The Ferrous iron transporter FeoA-like domain-containing protein from Acidithiobacillus poses a problem of mixed chemistry. At the site considered here, small nonpolar side chains lie among arginines on a surface made of strands, helices and a loop. A binder, in this case a nanobody, has to displace water from that surface while accommodating its charges.

Target sequence: MPTPASPTSSCRLDQLSSAHPAQITQITGDRAQQQRLKMLGIRPGVALKIVHGPNKRGVVVQIQGGRFAIGKSLAQEIIVKEITI

Starting nanobody: EVQLVESGGGLVQPGGSLRLSCAASGFSLGGDVTIGWVRRAPGKGEELVARIKLRDGSTSYADSVKGRFTISADISKNTAYLQMNSLRVEDTAVYYCARLLAYIYGDDWTVSEWGQGTLVTVSS

Predicted complex (target, then binder):
């Protein structure tokens, strides 16, 4: 008896407000993109915060102790849900 | 809590020398870190003049400063340096120390942290 998740509770990383921490729920890119991100620790379940952007070039995120520059097109493939405090 | 603090800017005559320092806190230069110096001159955009990858010590310079500027770091002092020799009037700019990140699928870069900048004026 799963309850459908509201589509309005998720967004692409390139659309996320810089003030809100978020959790990755899905990565929609091709297998190579998903594997590369996974090797960096960027995968569903991982929390992130925006450090800079999003802007036309992309977004800089903080994940645990690392920072990552993610280009605009790749950020569109990363689906996140804002974490409510 | 990550900070980059520049010092050593000032007024110098053409042909002179100046050494900029960039003290880092909140992270170690002994890690997998890239530090760069970016300058902004009046009426011009940003120019990455030098960078150093601390993991292997490799350096890169803009053509405009090659042979005159040297970037270095002292890990024991957690400080990066820019030695600027044979200064010219066109080197006048605000110089920023920056921690650089490469985009995951690219050879372009962006800045993770900026320093506050230090003014270098080359004038007779």

Structures and binding outcomes alike are computational estimates, and none has been measured. Numbering runs sequentially along each chain and follows no antibody scheme.

The starting nanobody meets the target through CDR3. Its L101 and Y103 lie on the target's strands, I104 pairs backbone to backbone with target A69, and Y105 rests against the helices. Binder D108 and E113 form salt bridges with target R57 and R67, respectively. Each variant is compared with the parent, the best design up to that point.

Applied to the starting design, S112I is predicted to disfavor binding. The serine makes backbone hydrogen bonds with target H52 and R67 and a further bond to R67, whereas the variant has no reliable pose. A nonpolar side chain probably makes a poor neighbor for the arginine, and serine stays.

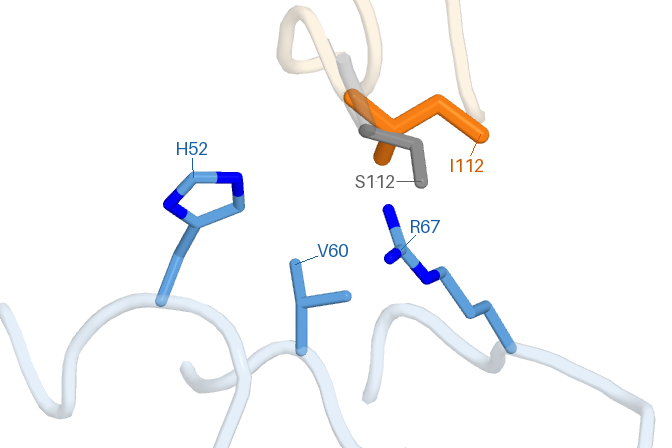
S112I is shown with the old side chain in gray, the new one in orange, and target H52, V60 and R67 in blue. Dashes in these pictures mark polar contacts in a single prediction; the text follows the consensus of the predictions, so the two can differ.

For the variant combining A102F, G106L and T110Y, the computed verdict is beneficial. F102, like the alanine, only grazes target A69. L106 rests against target R57, where glycine had no lasting contact, and Y110 replaces threonine's glancing contacts with packing against target H52 and V60. Binder Y103 also gains target G58 and I104 adds a backbone hydrogen bond to target G71, while L101 loses A69. No single substitution can be credited from this comparison, and all three enter the parent.

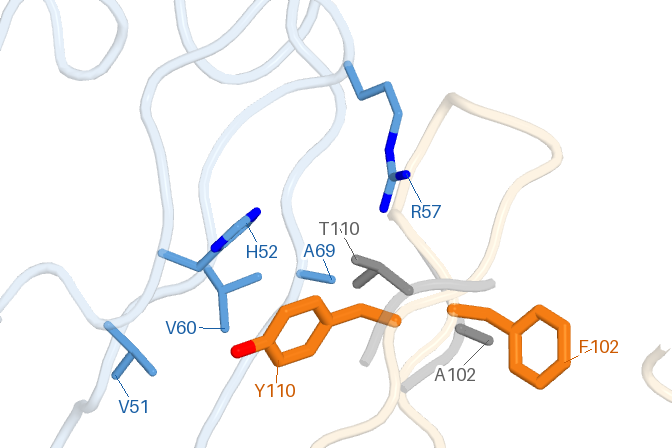
T110Y and A102F are shown with target V51, H52, R57, V60 and A69.

On this prediction, Y110S would make binding much weaker. The ring that covers target H52 and V60 is gone, and the nanobody cannot be placed with confidence. Serine keeps a hydroxyl but probably lacks the surface to span that patch, so Y110 stays.

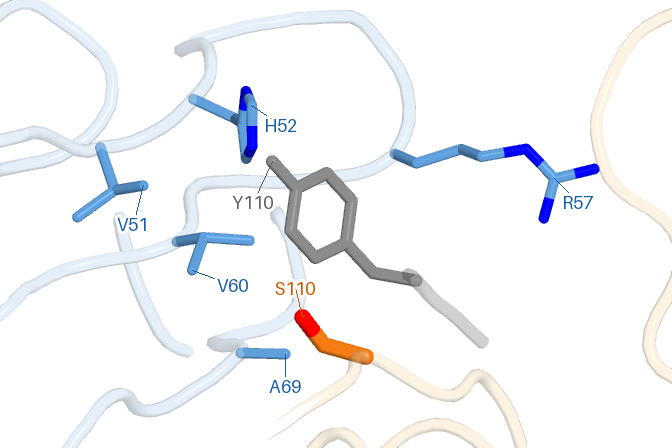
Y110S is shown with target V51, H52, R57, V60 and A69.

Applied together to the parent, Y103D, I104L and Y105H are predicted to disfavor binding strongly. In the parent, Y103 spreads over target R57, G58, V60 and A69 through G71, I104 touches target L74, and Y105 touches Q33 and L74. The variant has no dependable pose and is dropped. Lost nonpolar surface is a plausible cause, but the blame cannot be divided among the three.

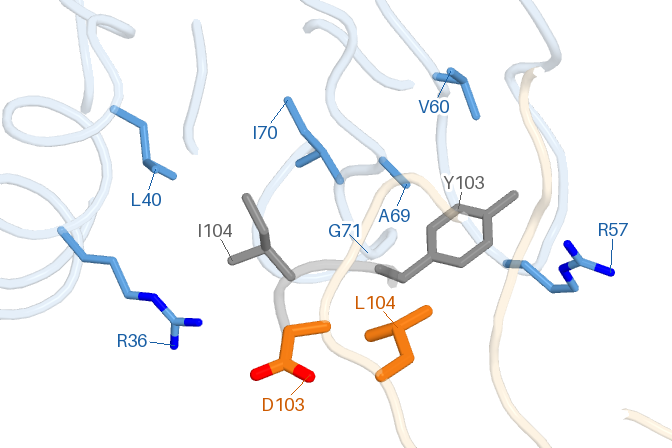
Y103D and I104L are laid onto the parent's pose, with target R36, L40, R57, V60 and A69 through G71.

The D108Y variant is computed to be detrimental. Tyrosine still hydrogen-bonds to target R57 and lies against it, but the salt bridge disappears, as does the backbone hydrogen bond between binder W109 and R57. These neutral contacts apparently do not repay the loss of a charge pair, and D108 is kept.

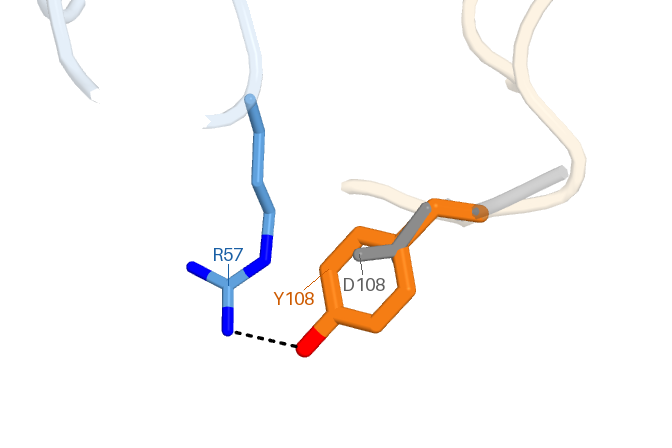
D108Y is shown beside target R57.

On this prediction, I104Y, Y105D and Y110W together would make binding far weaker. They alter the parent's packing on both the target's helices (Q33, L74) and its strands (H52, V60). With no trustworthy pose to inspect, the cause remains unassigned, and none is kept.

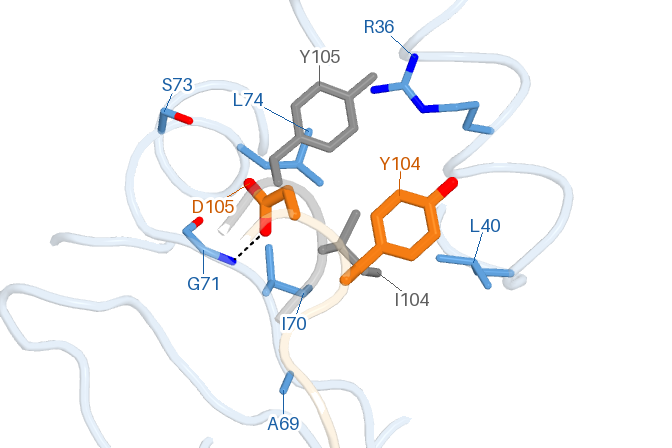
I104Y and Y105D are shown with target R36, L40, A69 through G71, S73 and L74.

Applied to the parent, L106G is predicted to favor binding. Returning to glycine gives up the leucine's contact with target R57. Elsewhere, binder Y103 picks up target V59, and S112 loses its hydrogen bond to target R67. The contacts do not readily explain the gain, though glycine's backbone freedom may let the loop settle more easily. The new parent carries G106 alongside F102 and Y110.

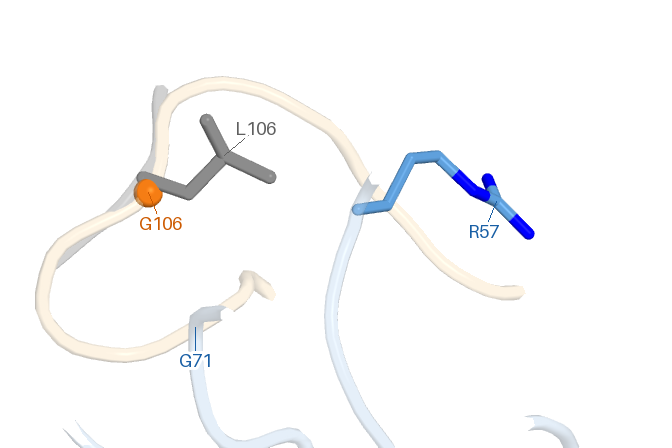
L106G is shown with target R57 and G71.

For the Y105D variant, the computed verdict is strongly detrimental. Tyrosine lies against target Q33 and L74, and with aspartate no credible pose emerges. A short, charged side chain probably covers the leucine poorly and is costly to strip of water. Y105 remains.

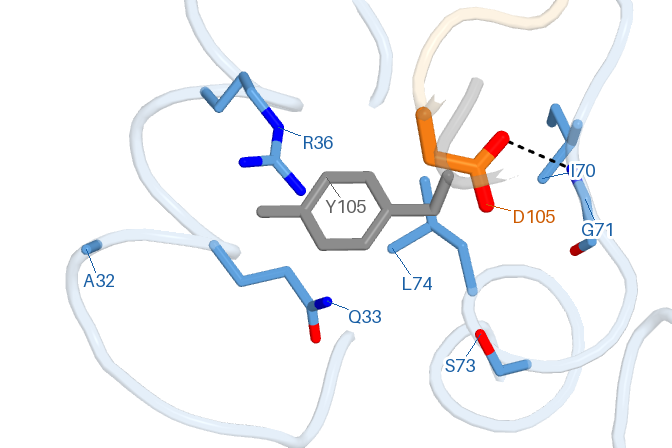
Y105D is shown with target A32, Q33, R36, I70, G71, S73 and L74.

On this prediction, S112D would make binding stronger. The parent's serine by now only brushes target R67, while aspartate forms a salt bridge with it. Set beside the loss with isoleucine, this suggests that the position rewards a complementary charge. D112 is carried forward.

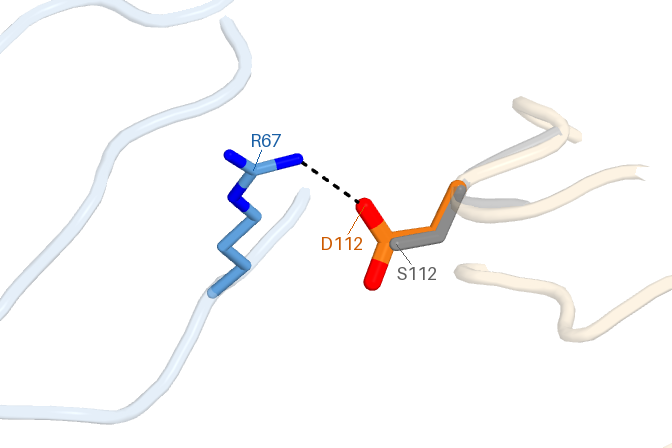
S112D is shown beside target R67.

Applied to this parent, L101Y is expected to disfavor binding sharply. Leucine sits against target R67, and the tyrosine variant cannot be placed reliably. The longer, rigid ring may not fit the space that leucine occupies, so L101 stays.

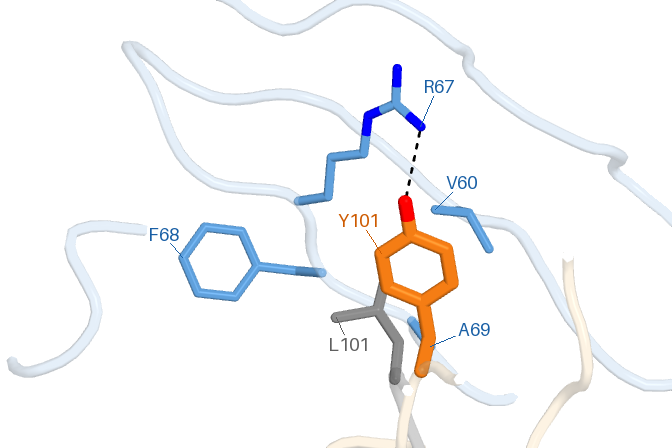
L101Y is shown with target V60, R67, F68 and A69.

The variant with F102Y, D108N and Y110R is computed to be highly detrimental. F102 has little contact to lose, but asparagine removes the charge paired with target R57, and arginine replaces the ring on target H52 and V60. Making the loop more positive near the target's arginines is a plausible liability. The pose is uncertain and the effects cannot be separated, so all three are set aside.

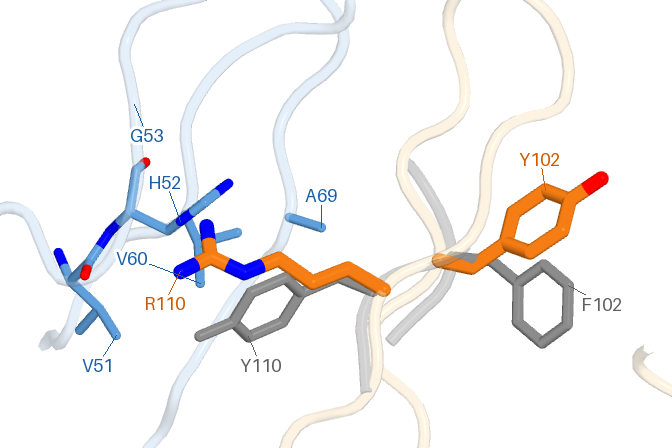
Y110R and F102Y are laid onto the parent's pose, with target V51, H52, G53, V60 and A69.

On this prediction, Y103E would make binding much weaker. Tyrosine covers target R57, G58, V60, A69, I70 and G71, and glutamate yields no convincing pose. Despite the nearby arginine, this patch of glycines and nonpolar residues seems to suit a flat ring far better than a carboxylate. The parent is unchanged.

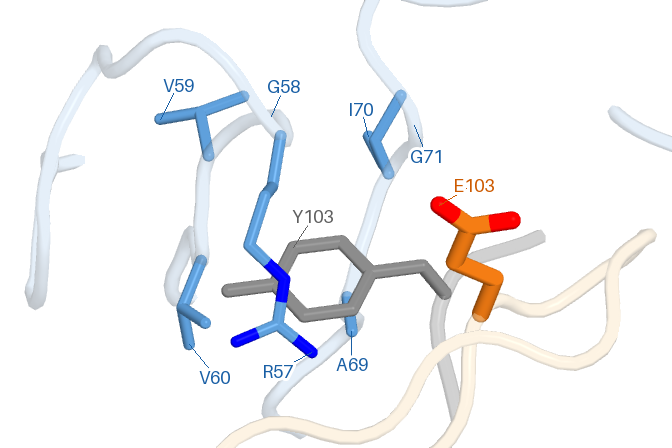
Y103E is shown with target R57 through V60 and A69 through G71.

Applied to the parent, Y103F is predicted to disfavor binding strongly. Phenylalanine keeps target R57 and A69 through G71 but loses G58 and V60. Binder I104 loses its backbone bond to target G71, D108 packs less against target R57, and binder R99 comes close to the like charge of target R67. New contacts from L101 to target V60 and from I104 to target F68 evidently do not compensate. The hydroxyl may help seat the whole loop, although no hydrogen bond from it to the target is seen. Y103 is retained.

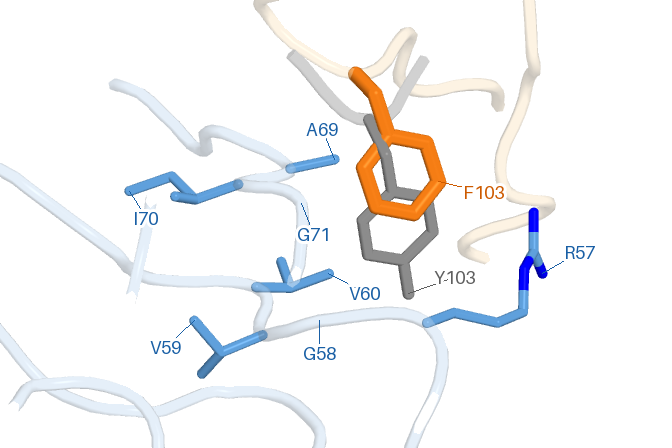
Y103F is shown with target R57 through V60 and A69 through G71.

For the Y110N variant, the computed verdict is strongly detrimental. As with serine, the pose becomes unreliable once the ring on target H52 and V60 is removed. Both results suggest that a small polar group cannot replace broad packing here, and tyrosine stays.

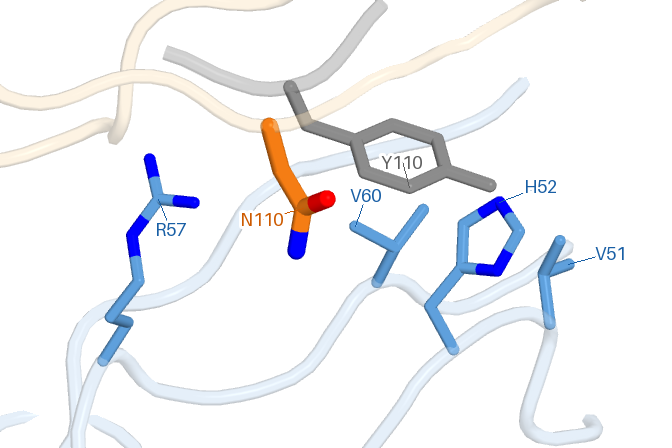
Y110N is shown with target V51, H52, R57 and V60.

On this prediction, I104V would make binding weaker. Valine preserves the backbone bonds to target A69 and G71, still touches L74 and adds R36, so the contacts do not explain the decline. The smaller side chain may fill the space less completely, and it is not adopted.

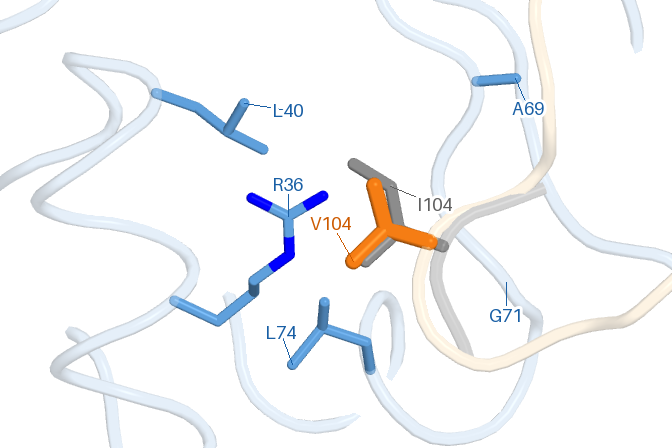
I104V is shown with target R36, L40, A69, G71 and L74.

Applied to the parent, I104Y is predicted to disfavor binding. The backbone bonds again survive, but the ring lies against target R36 and L40 and leaves L74. Together with valine, this suggests that the backbone pairing tolerates different side chains while isoleucine's size and shape fit best of the three. I104 is kept.

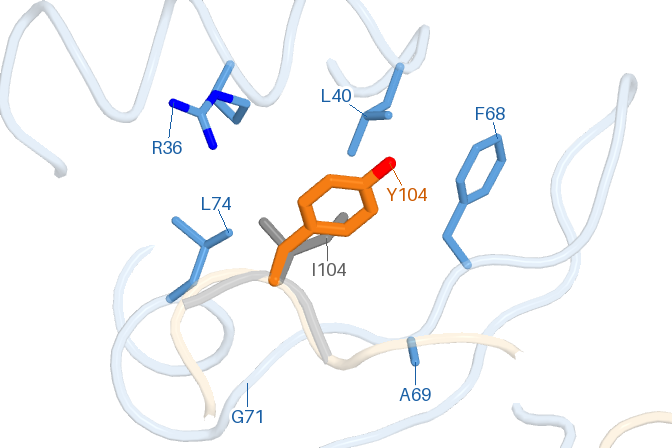
I104Y is shown with target R36, L40, F68, A69, G71 and L74.

The best design overall differs from the start by A102F, T110Y and S112D. It is predicted to bind far better than the start, with moderate confidence in its modelled interface.

Final nanobody: EVQLVESGGGLVQPGGSLRLSCAASGFSLGGDVTIGWVRRAPGKGEELVARIKLRDGSTSYADSVKGRFTISADISKNTAYLQMNSLRVEDTAVYYCARLLFYIYGDDWYVDEWGQGTLVTVSS

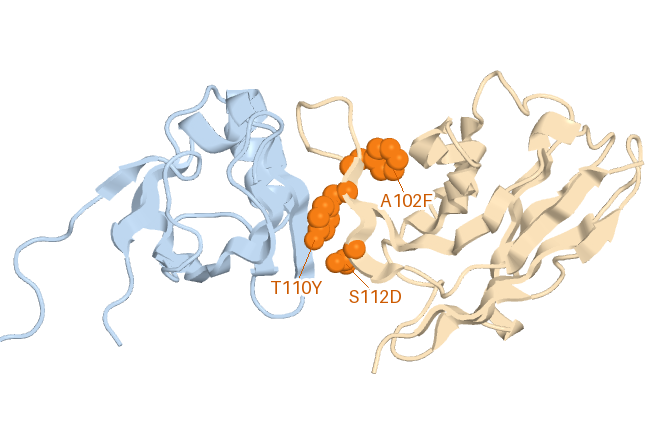
The whole final complex is shown with the target in pale blue, the binder in pale orange, and side chains that differ from the start as orange spheres.

Against this target, the predictions favor a CDR3 that pairs its backbone with target A69 and G71 and surrounds that pairing with tyrosines. These are Y103 across the target's strands, Y105 against its Q33 and L74, and Y110 over its H52 and V60. Medium aliphatic side chains are preferred at binder positions 101 and 104, and aspartates at 108 and 112 to meet target R57 and R67. Glycine fares better than leucine at 106, while the contribution of F102 is never isolated.

The predictions argue against acids at binder positions 103 and 105, small polar residues at 110, tyrosine at 101 or 108, and isoleucine at 112. Negative charge appears useful where it pairs directly with an arginine and harmful where it displaces a packed ring. Even conservative substitutions carry a predicted cost, a clear one for valine at 104 and a large one for phenylalanine at 103.